The target was a nonstructural protein.

Target sequence: MKNCVFTLYNNLSCRYGDVMSYPTEGFAQKVLSVQLPKMNMDLSEYELCRIGEIDVQTGLIEPCPVKRIPWNSIQPLEQKAE

Starting minibinder sequence: SAILEAQEQLLALLELALRQPDKEGVEVAAGPAFDALDQVRSMVAAVPGAAEDPEIKRKMSEIYGLKNQLKERVEAVRAQ

Computed backbone of the complex, before any changes:
């Protein structure tokens, strides 16, 4: 029903950039840690930040306080039922 | 050719930032340059086949050379 909304903070420019959504923090972390280096992006220059949720049926976005998700943290890939 | 124009503007921003003589100048000019690099990456990603265009690839290689120099410069001035 809801996905997490993320952005990348660039610590060289000191600006937040692209906005994207994924089912969980762990999914975003896994996908982006693989995909961004393929775009010649150095992960040490970016911080993955969760900034909200999006209702996938309505498109309504609910903001959350910025939460930094370290690239090497252990995170579940799927939302846990319960 | 909007991507190539953006790449030329980005090269100019990177060169300007690298010419700055002191910490304040580097920090003021570097932010816009790194921001423009992220924007060019997004433009390339949004257009199918653009990443494989030889002229776009050549300019990106040039851009990354200057970006690495600027990153080193920024890290050095921030350590002061």
């Amino acid at each position: 029903m809801k996905n997490c909304v993320f952005t990348l903070y660039n610590n060289l420019s000191c600006r937040y950039g692209d906005v994207m959504s994924y089912p969980t923090e762990g999914f975003a972390q896994k996908v982006l840690s693989v995909q961004l280096p393929k775009m010649n992006m150095d992960l040490s220059e970016y911080e993955l930040c969760r900034i909200g949720e999006i209702d996938v049926q309505t498109g309504l976005i609910e903001p959350c306080p910025v939460k930094r998700i370290p690239w090497n943290s252990i995170q579940p890939l799927e939302q846990k039922a319960e | 050719s909007a991507i190539l124009e953006a790449q030329e503007q980005l090269l100019a921003l990177l060169e300007l930032a690298l010419r700055q003589p002191d910490k304040e100048g580097v920090e003021v000019a570097a932010g816009p340059a790194f921001d423009a690099l992220d924007q060019v990456r997004s433009m390339v990603a949004a257009v199918p086949g653009a990443a494989e265009d030889p002229e776009i690839k050549r300019k990106m290689s040039e851009i990354y050379g200057l970006k690495n120099q600027l990153k080193e410069r920024v890290e050095a001035v921030r350590a002061q």

All structures and outcomes described here were computed rather than measured, and real binding may differ.

The first candidate carried the swap D38E in helix 2 of the binder, where D38 hydrogen-bonded to target N10 and Y46 and also packed against Y46. It was predicted to bind worse than the starting design, which remained the current lead. The variant could not be placed reliably on the target. Because glutamate keeps the charge but adds a methylene group, the site appeared sensitive to side-chain length.

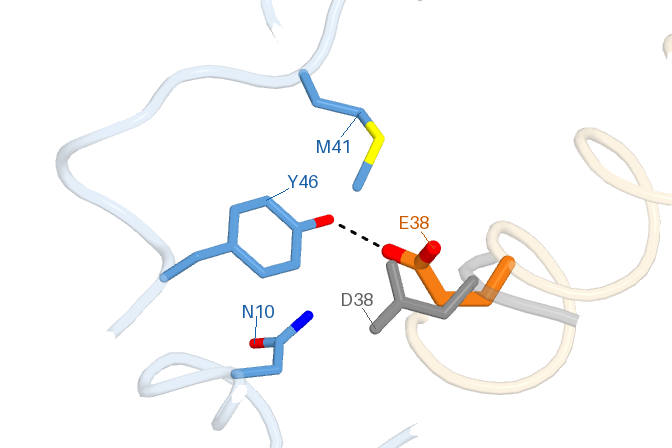
Binder swap D38E beside target N10, M41 and Y46, with the old side chain gray, the new one orange and target residues blue. These views use one predicted model apiece and draw its polar contacts as dashes; the text goes by what most predictions agree on, which may be fewer bonds.

K67L and K71R were made together in helix 3. Both lysines formed salt bridges with target E45, and K71 also paired with target D42 and lay against L12 and E45. Predicted binding was far worse, with no dependable bound arrangement. Removing a positive charge beside an acidic patch was a plausible cause, although the bulkier arginine may have contributed.

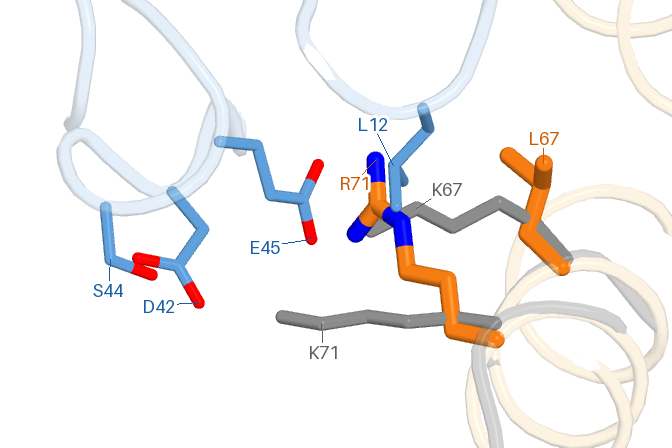
Binder swaps K67L and K71R, overlaid on the earlier pose, with target L12, D42, S44 and E45.

Another helix 3 candidate combined Y64I with K67H. Binder Y64 had hydrogen-bonded to the backbone of target M39 and rested against N40, while K67 paired with target E45. This candidate was predicted to bind far worse, and its position was uncertain. Isoleucine has no hydroxyl and histidine is mostly uncharged at neutral pH, so either swap could have removed a polar link.

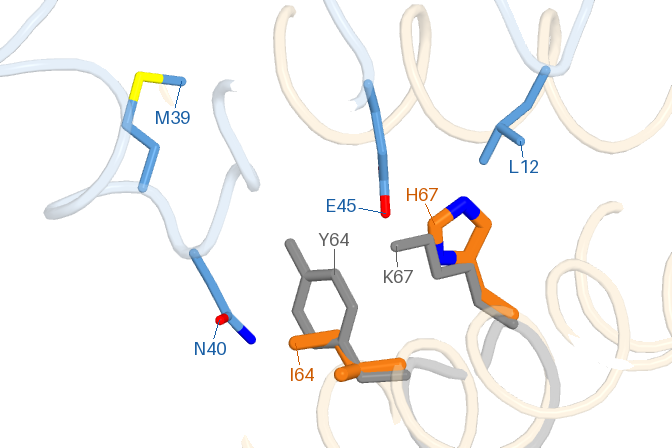
Binder swaps Y64I and K67H, overlaid on the earlier pose, with target L12, M39, N40 and E45.

In helix 2, G31K replaced a glycine that only grazed target S13. The candidate was predicted to bind better and became the current lead. The lysine packed against target S13 and C14, suggesting that its long side chain covered surface that glycine could not reach. Replacing a flexible glycine may also have steadied the helix.

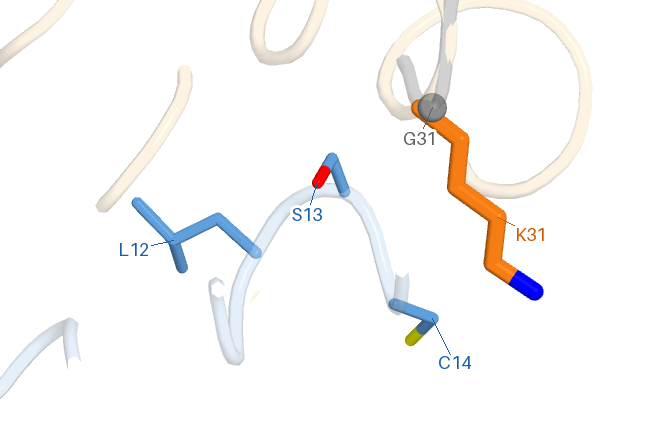
Binder swap G31K with target L12, S13 and C14.

Q39R altered a helix 2 residue with no persistent target contact. Predicted binding was essentially unchanged, and the swap was not kept. Arginine found no lasting partner either, consistent with a position outside the working interface.

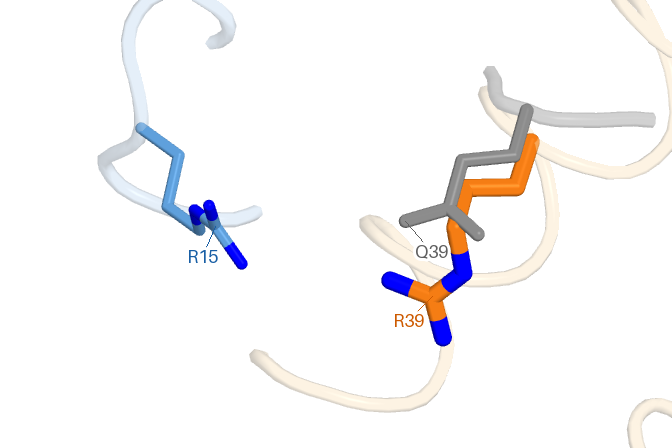
Binder swap Q39R with target R15.

Y64H exchanged the helix 3 tyrosine, which in the current lead simply rested against target N40, for a smaller ring. The candidate was predicted to bind worse. Histidine retained the packing and even added a hydrogen bond to N40, so the contacts did not explain the decline.

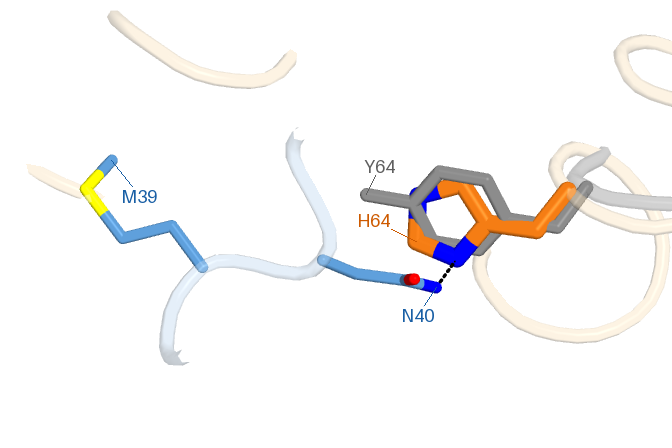
Binder swap Y64H with target M39 and N40.

D35S and R41L were combined in helix 2. Binder D35 lay against target R15 and formed a salt bridge with it, while R41 packed against target M41 and hydrogen-bonded to Y46 and the N40 backbone. The pair made predicted binding far worse. Serine only brushed target S13 and R15, and leucine kept just the M41 contact. The lost polar interactions probably outweighed a new hydrogen bond from binder Y64 to the target N40 backbone, though neither swap could be blamed individually.

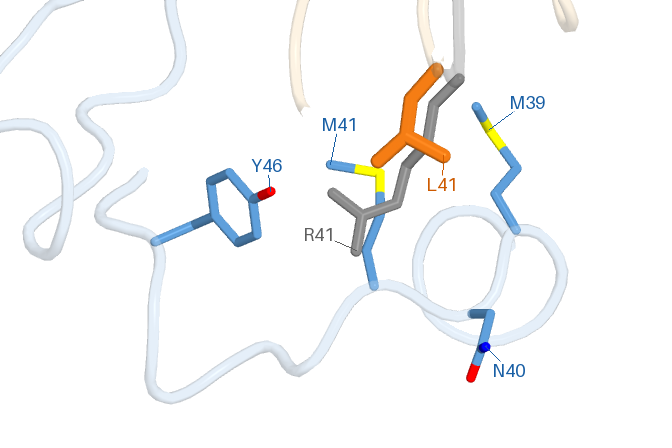
Binder swap R41L with target M39, N40, M41 and Y46.

K31A was next paired with D38M, changing both the lysine against target S13 and C14 and the aspartate bonded to target N10 and Y46. The candidate was predicted to bind far worse and yielded no trustworthy complex. Alanine lacks the reach of lysine, and methionine cannot reproduce a carboxylate's hydrogen bonds, so both may have been costly.

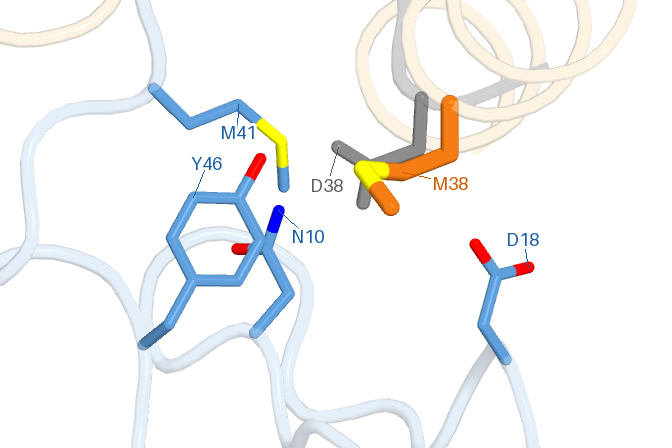
Binder swap D38M with target N10, D18, M41 and Y46.

D38V changed only the aspartate that engaged target N10 and Y46. Predicted binding was far worse, and no reliable placement emerged. Valine offers no side-chain hydrogen bonds, and its branched shape is poorly suited to helices. Together with D38E, this suggested a need for a side chain that was both short and able to accept hydrogen bonds.

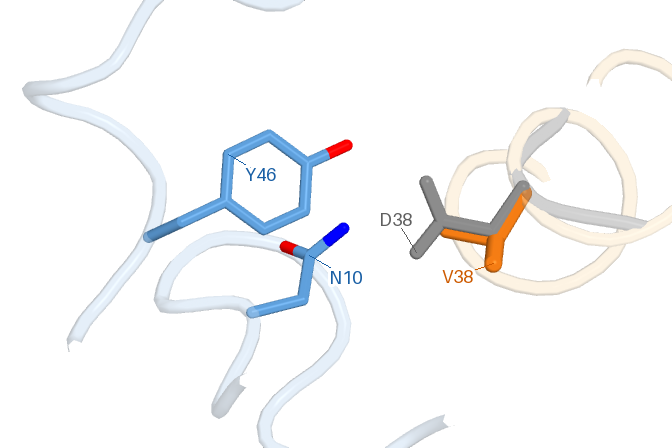
Binder swap D38V, overlaid on the earlier pose, with target N10 and Y46.

F34H replaced the helix 2 phenylalanine that sat against target L12 and S13. This candidate was predicted to bind far worse than the current lead. Its contacts could not be assigned with confidence, but the smaller, more polar histidine was probably a poor match for the hydrophobic side chain of target L12.

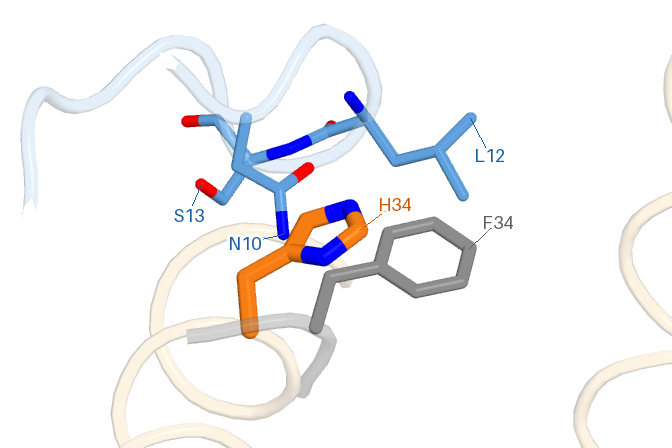
Binder swap F34H, overlaid on the earlier pose, with target N10, L12 and S13.

Further along helix 2, A45M lengthened a residue in marginal contact with target M39. The candidate was predicted to bind better and was carried forward as the current lead. Methionine still touched M39 only lightly, and binder R41 lost its hydrogen bond to the target N40 backbone, so the contacts gave no clear explanation. A flexible nonpolar side chain may nevertheless have suited the neighboring target methionine.

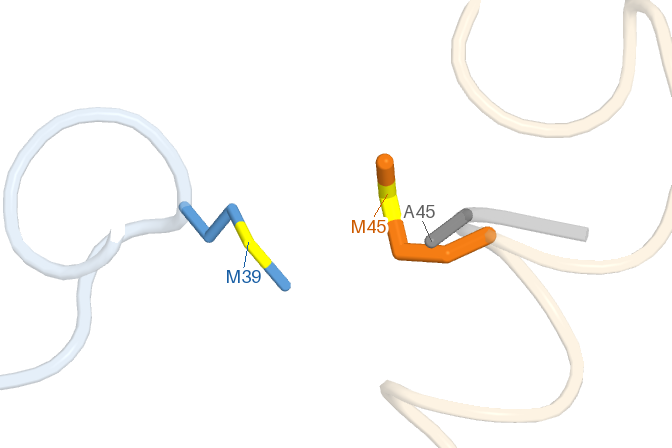
Binder swap A45M with target M39.

D35I and K71Q spanned helices 2 and 3. Binder D35 packed against target R15, while K71 formed salt bridges with target D42 and E45 and lay along L12 and E45. Binding was predicted to be far worse, with the bound geometry unresolved. Each swap removed a charge complementary to the nearby target surface, which may have explained the loss, but their effects were not separated.

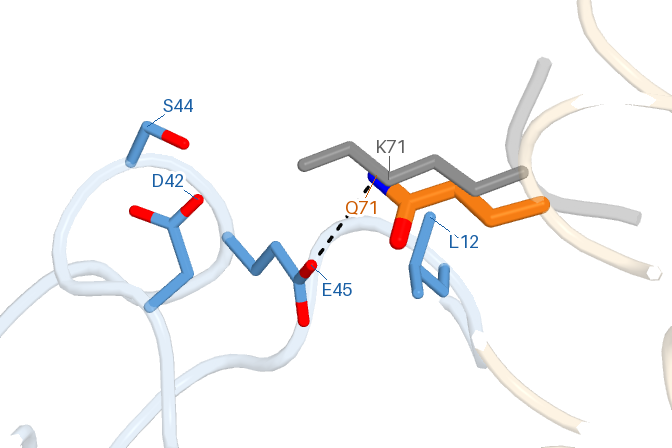
Binder swap K71Q with target L12, D42, S44 and E45.

L13E in helix 1 and E75L in helix 3 changed two binder residues that had no consistent contact with the target. The candidate was predicted to bind better, and both swaps passed into the current lead. Binder E13 still made no steady contact, whereas L75 lightly touched target L12. A larger nonpolar surface near L12 might have helped, but so faint a contact explained little, and neither swap was tested alone.

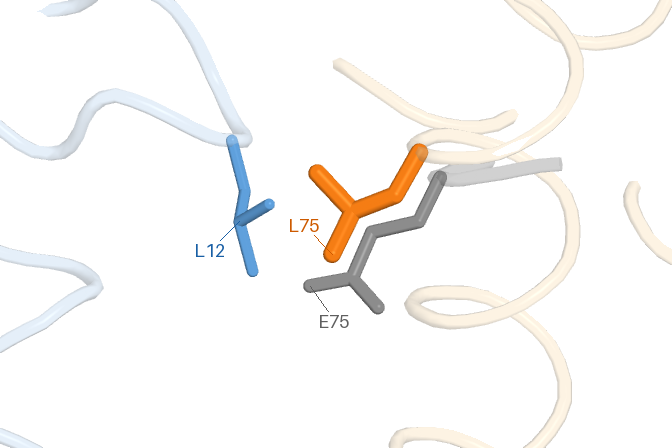
Binder swap E75L with target L12.

K31Q was then combined with D38V, replacing the lysine on target S13 and C14 and the aspartate linked to target N10 and Y46. The result was predicted to bind far worse and could not be positioned with any certainty. D38V alone had caused a large decline in an earlier lead and was probably sufficient here, leaving the effect of glutamine unknown.

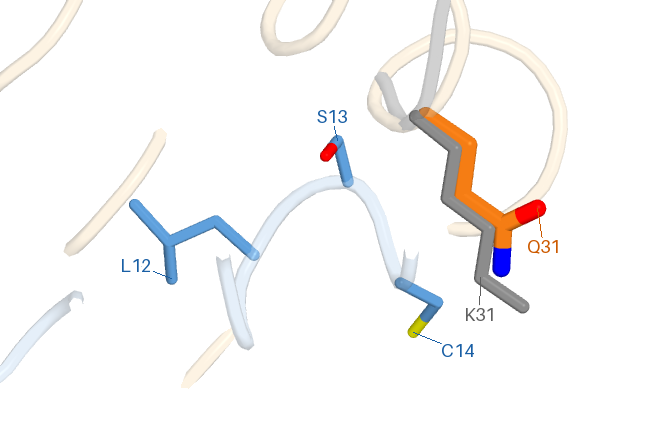
Binder swap K31Q with target L12, S13 and C14.

K31R exchanged the same lysine, packed against target S13 and C14, for arginine. The candidate was predicted to bind about equally well, and the current lead kept its lysine. Arginine contacted the same target residues, suggesting that either long, positively charged side chain could serve.

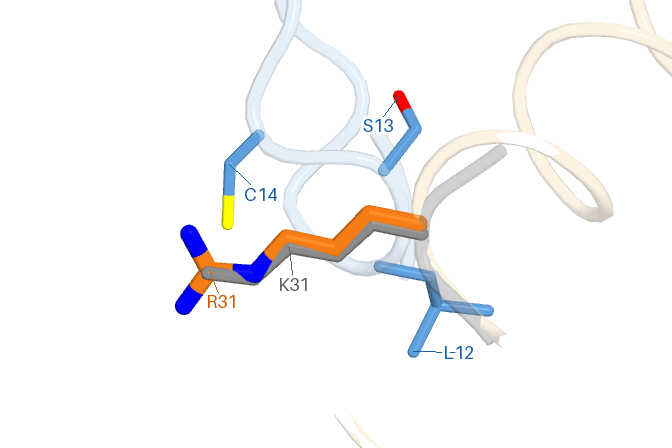
Binder swap K31R with target L12, S13 and C14.

With K31N, asparagine took the place of the lysine against target S13 and C14. Predicted binding was worse. The shorter side chain retained S13 but no longer reached C14. Read alongside glycine and arginine, this pointed to reach as the useful property, although a role for positive charge could not be excluded.

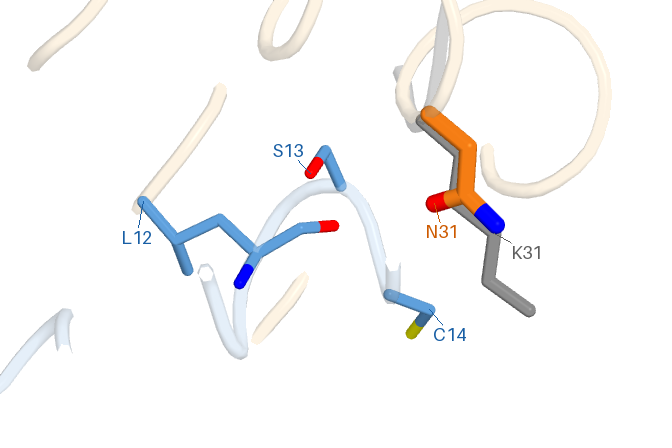
Binder swap K31N with target L12, S13 and C14.

R41Q altered the helix 2 arginine that packed against target M41 and hydrogen-bonded to Y46. The candidate was predicted to bind worse. Glutamine made only glancing contacts with target M39, N40, M41 and Y46. Although able to form hydrogen bonds, it was probably too short to lie along M41 and still engage Y46.

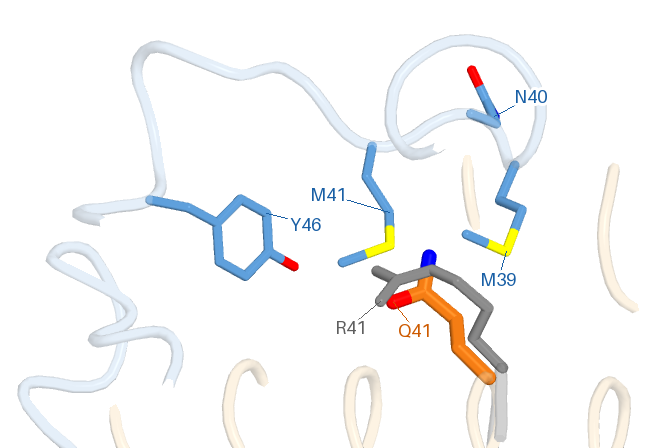
Binder swap R41Q with target M39, N40, M41 and Y46.

K67I replaced the helix 3 lysine that formed a salt bridge with target E45. It was predicted to bind far worse, and no credible bound arrangement was obtained. This single swap supported the inference that charge pairing with E45 mattered, in agreement with the double swaps that had put leucine or histidine at this position.

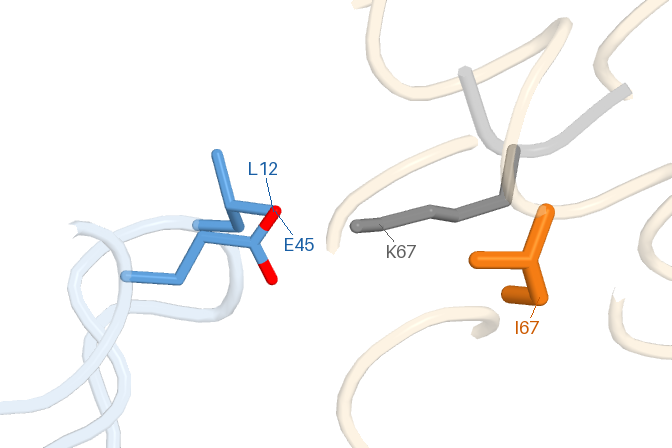
Binder swap K67I with target L12 and E45.

Near the end of helix 3, R78Y replaced an arginine that hydrogen-bonded to the backbone of target N11 and L12. The candidate was predicted to bind worse. Tyrosine made no sustained target contact, probably because its rigid ring and single hydroxyl could not substitute for a flexible side chain with several hydrogen-bond donors.

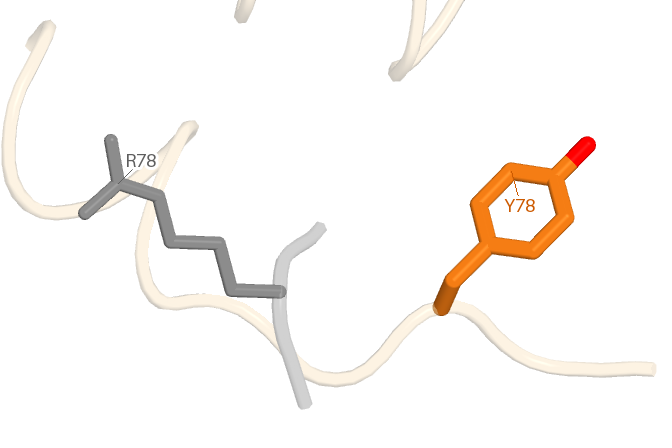
Binder swap R78Y, with the old binder overlaid on the new pose and no target residue close enough to draw.

The best design overall carried G31K, A45M, L13E and E75L. It was predicted to bind far better than the starting design, and its interface was modelled with confidence. In this model binder M45 packed against target M39, a contact that had been only marginal when the swap was introduced.

Final minibinder sequence: SAILEAQEQLLAELELALRQPDKEGVEVAAKPAFDALDQVRSMVMAVPGAAEDPEIKRKMSEIYGLKNQLKERVLAVRAQ

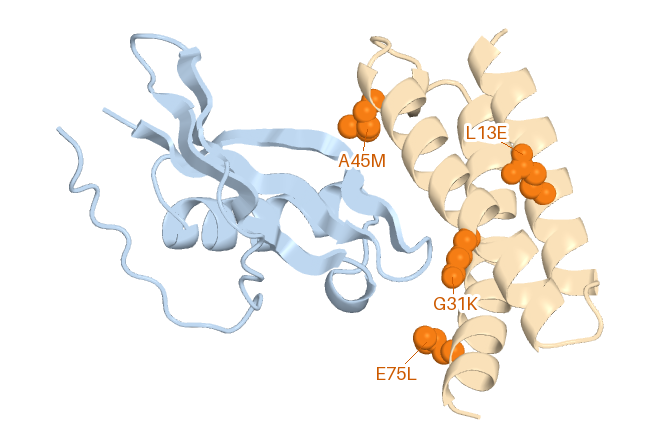
The whole final complex, with the target pale blue, the binder pale orange and side chains that differ from the start as orange spheres.

Taken together, the predictions favored a binder that met this target with helices 2 and 3. On helix 2, they favored aspartate at position 38 to hydrogen-bond to target N10 and Y46, a nonpolar aromatic ring at 34 against target L12 and S13, and arginine at 41 to reach target M41 and Y46. Position 31 did best with a long basic side chain covering target S13 and C14, and position 45 did better with methionine than alanine beside target M39. Binder D35 appeared worth keeping opposite target R15, although it was changed only in combinations.

On helix 3, the predictions favored lysines at 67 and 71 facing the target's acidic patch of D42 and E45, with the more direct evidence at 67. They also favored tyrosine at 64 against target N40 and arginine at 78 for the backbone of target N11 and L12. Binder E13 and L75 were supported only as a pair. The changes to avoid were lengthening binder D38 or making it nonpolar, putting histidine in place of F34 or Y64, and trading the long basic residues of the interface for neutral ones. The predicted gains all came from positions that had made little or no contact with the target, with the established interface residues left in place.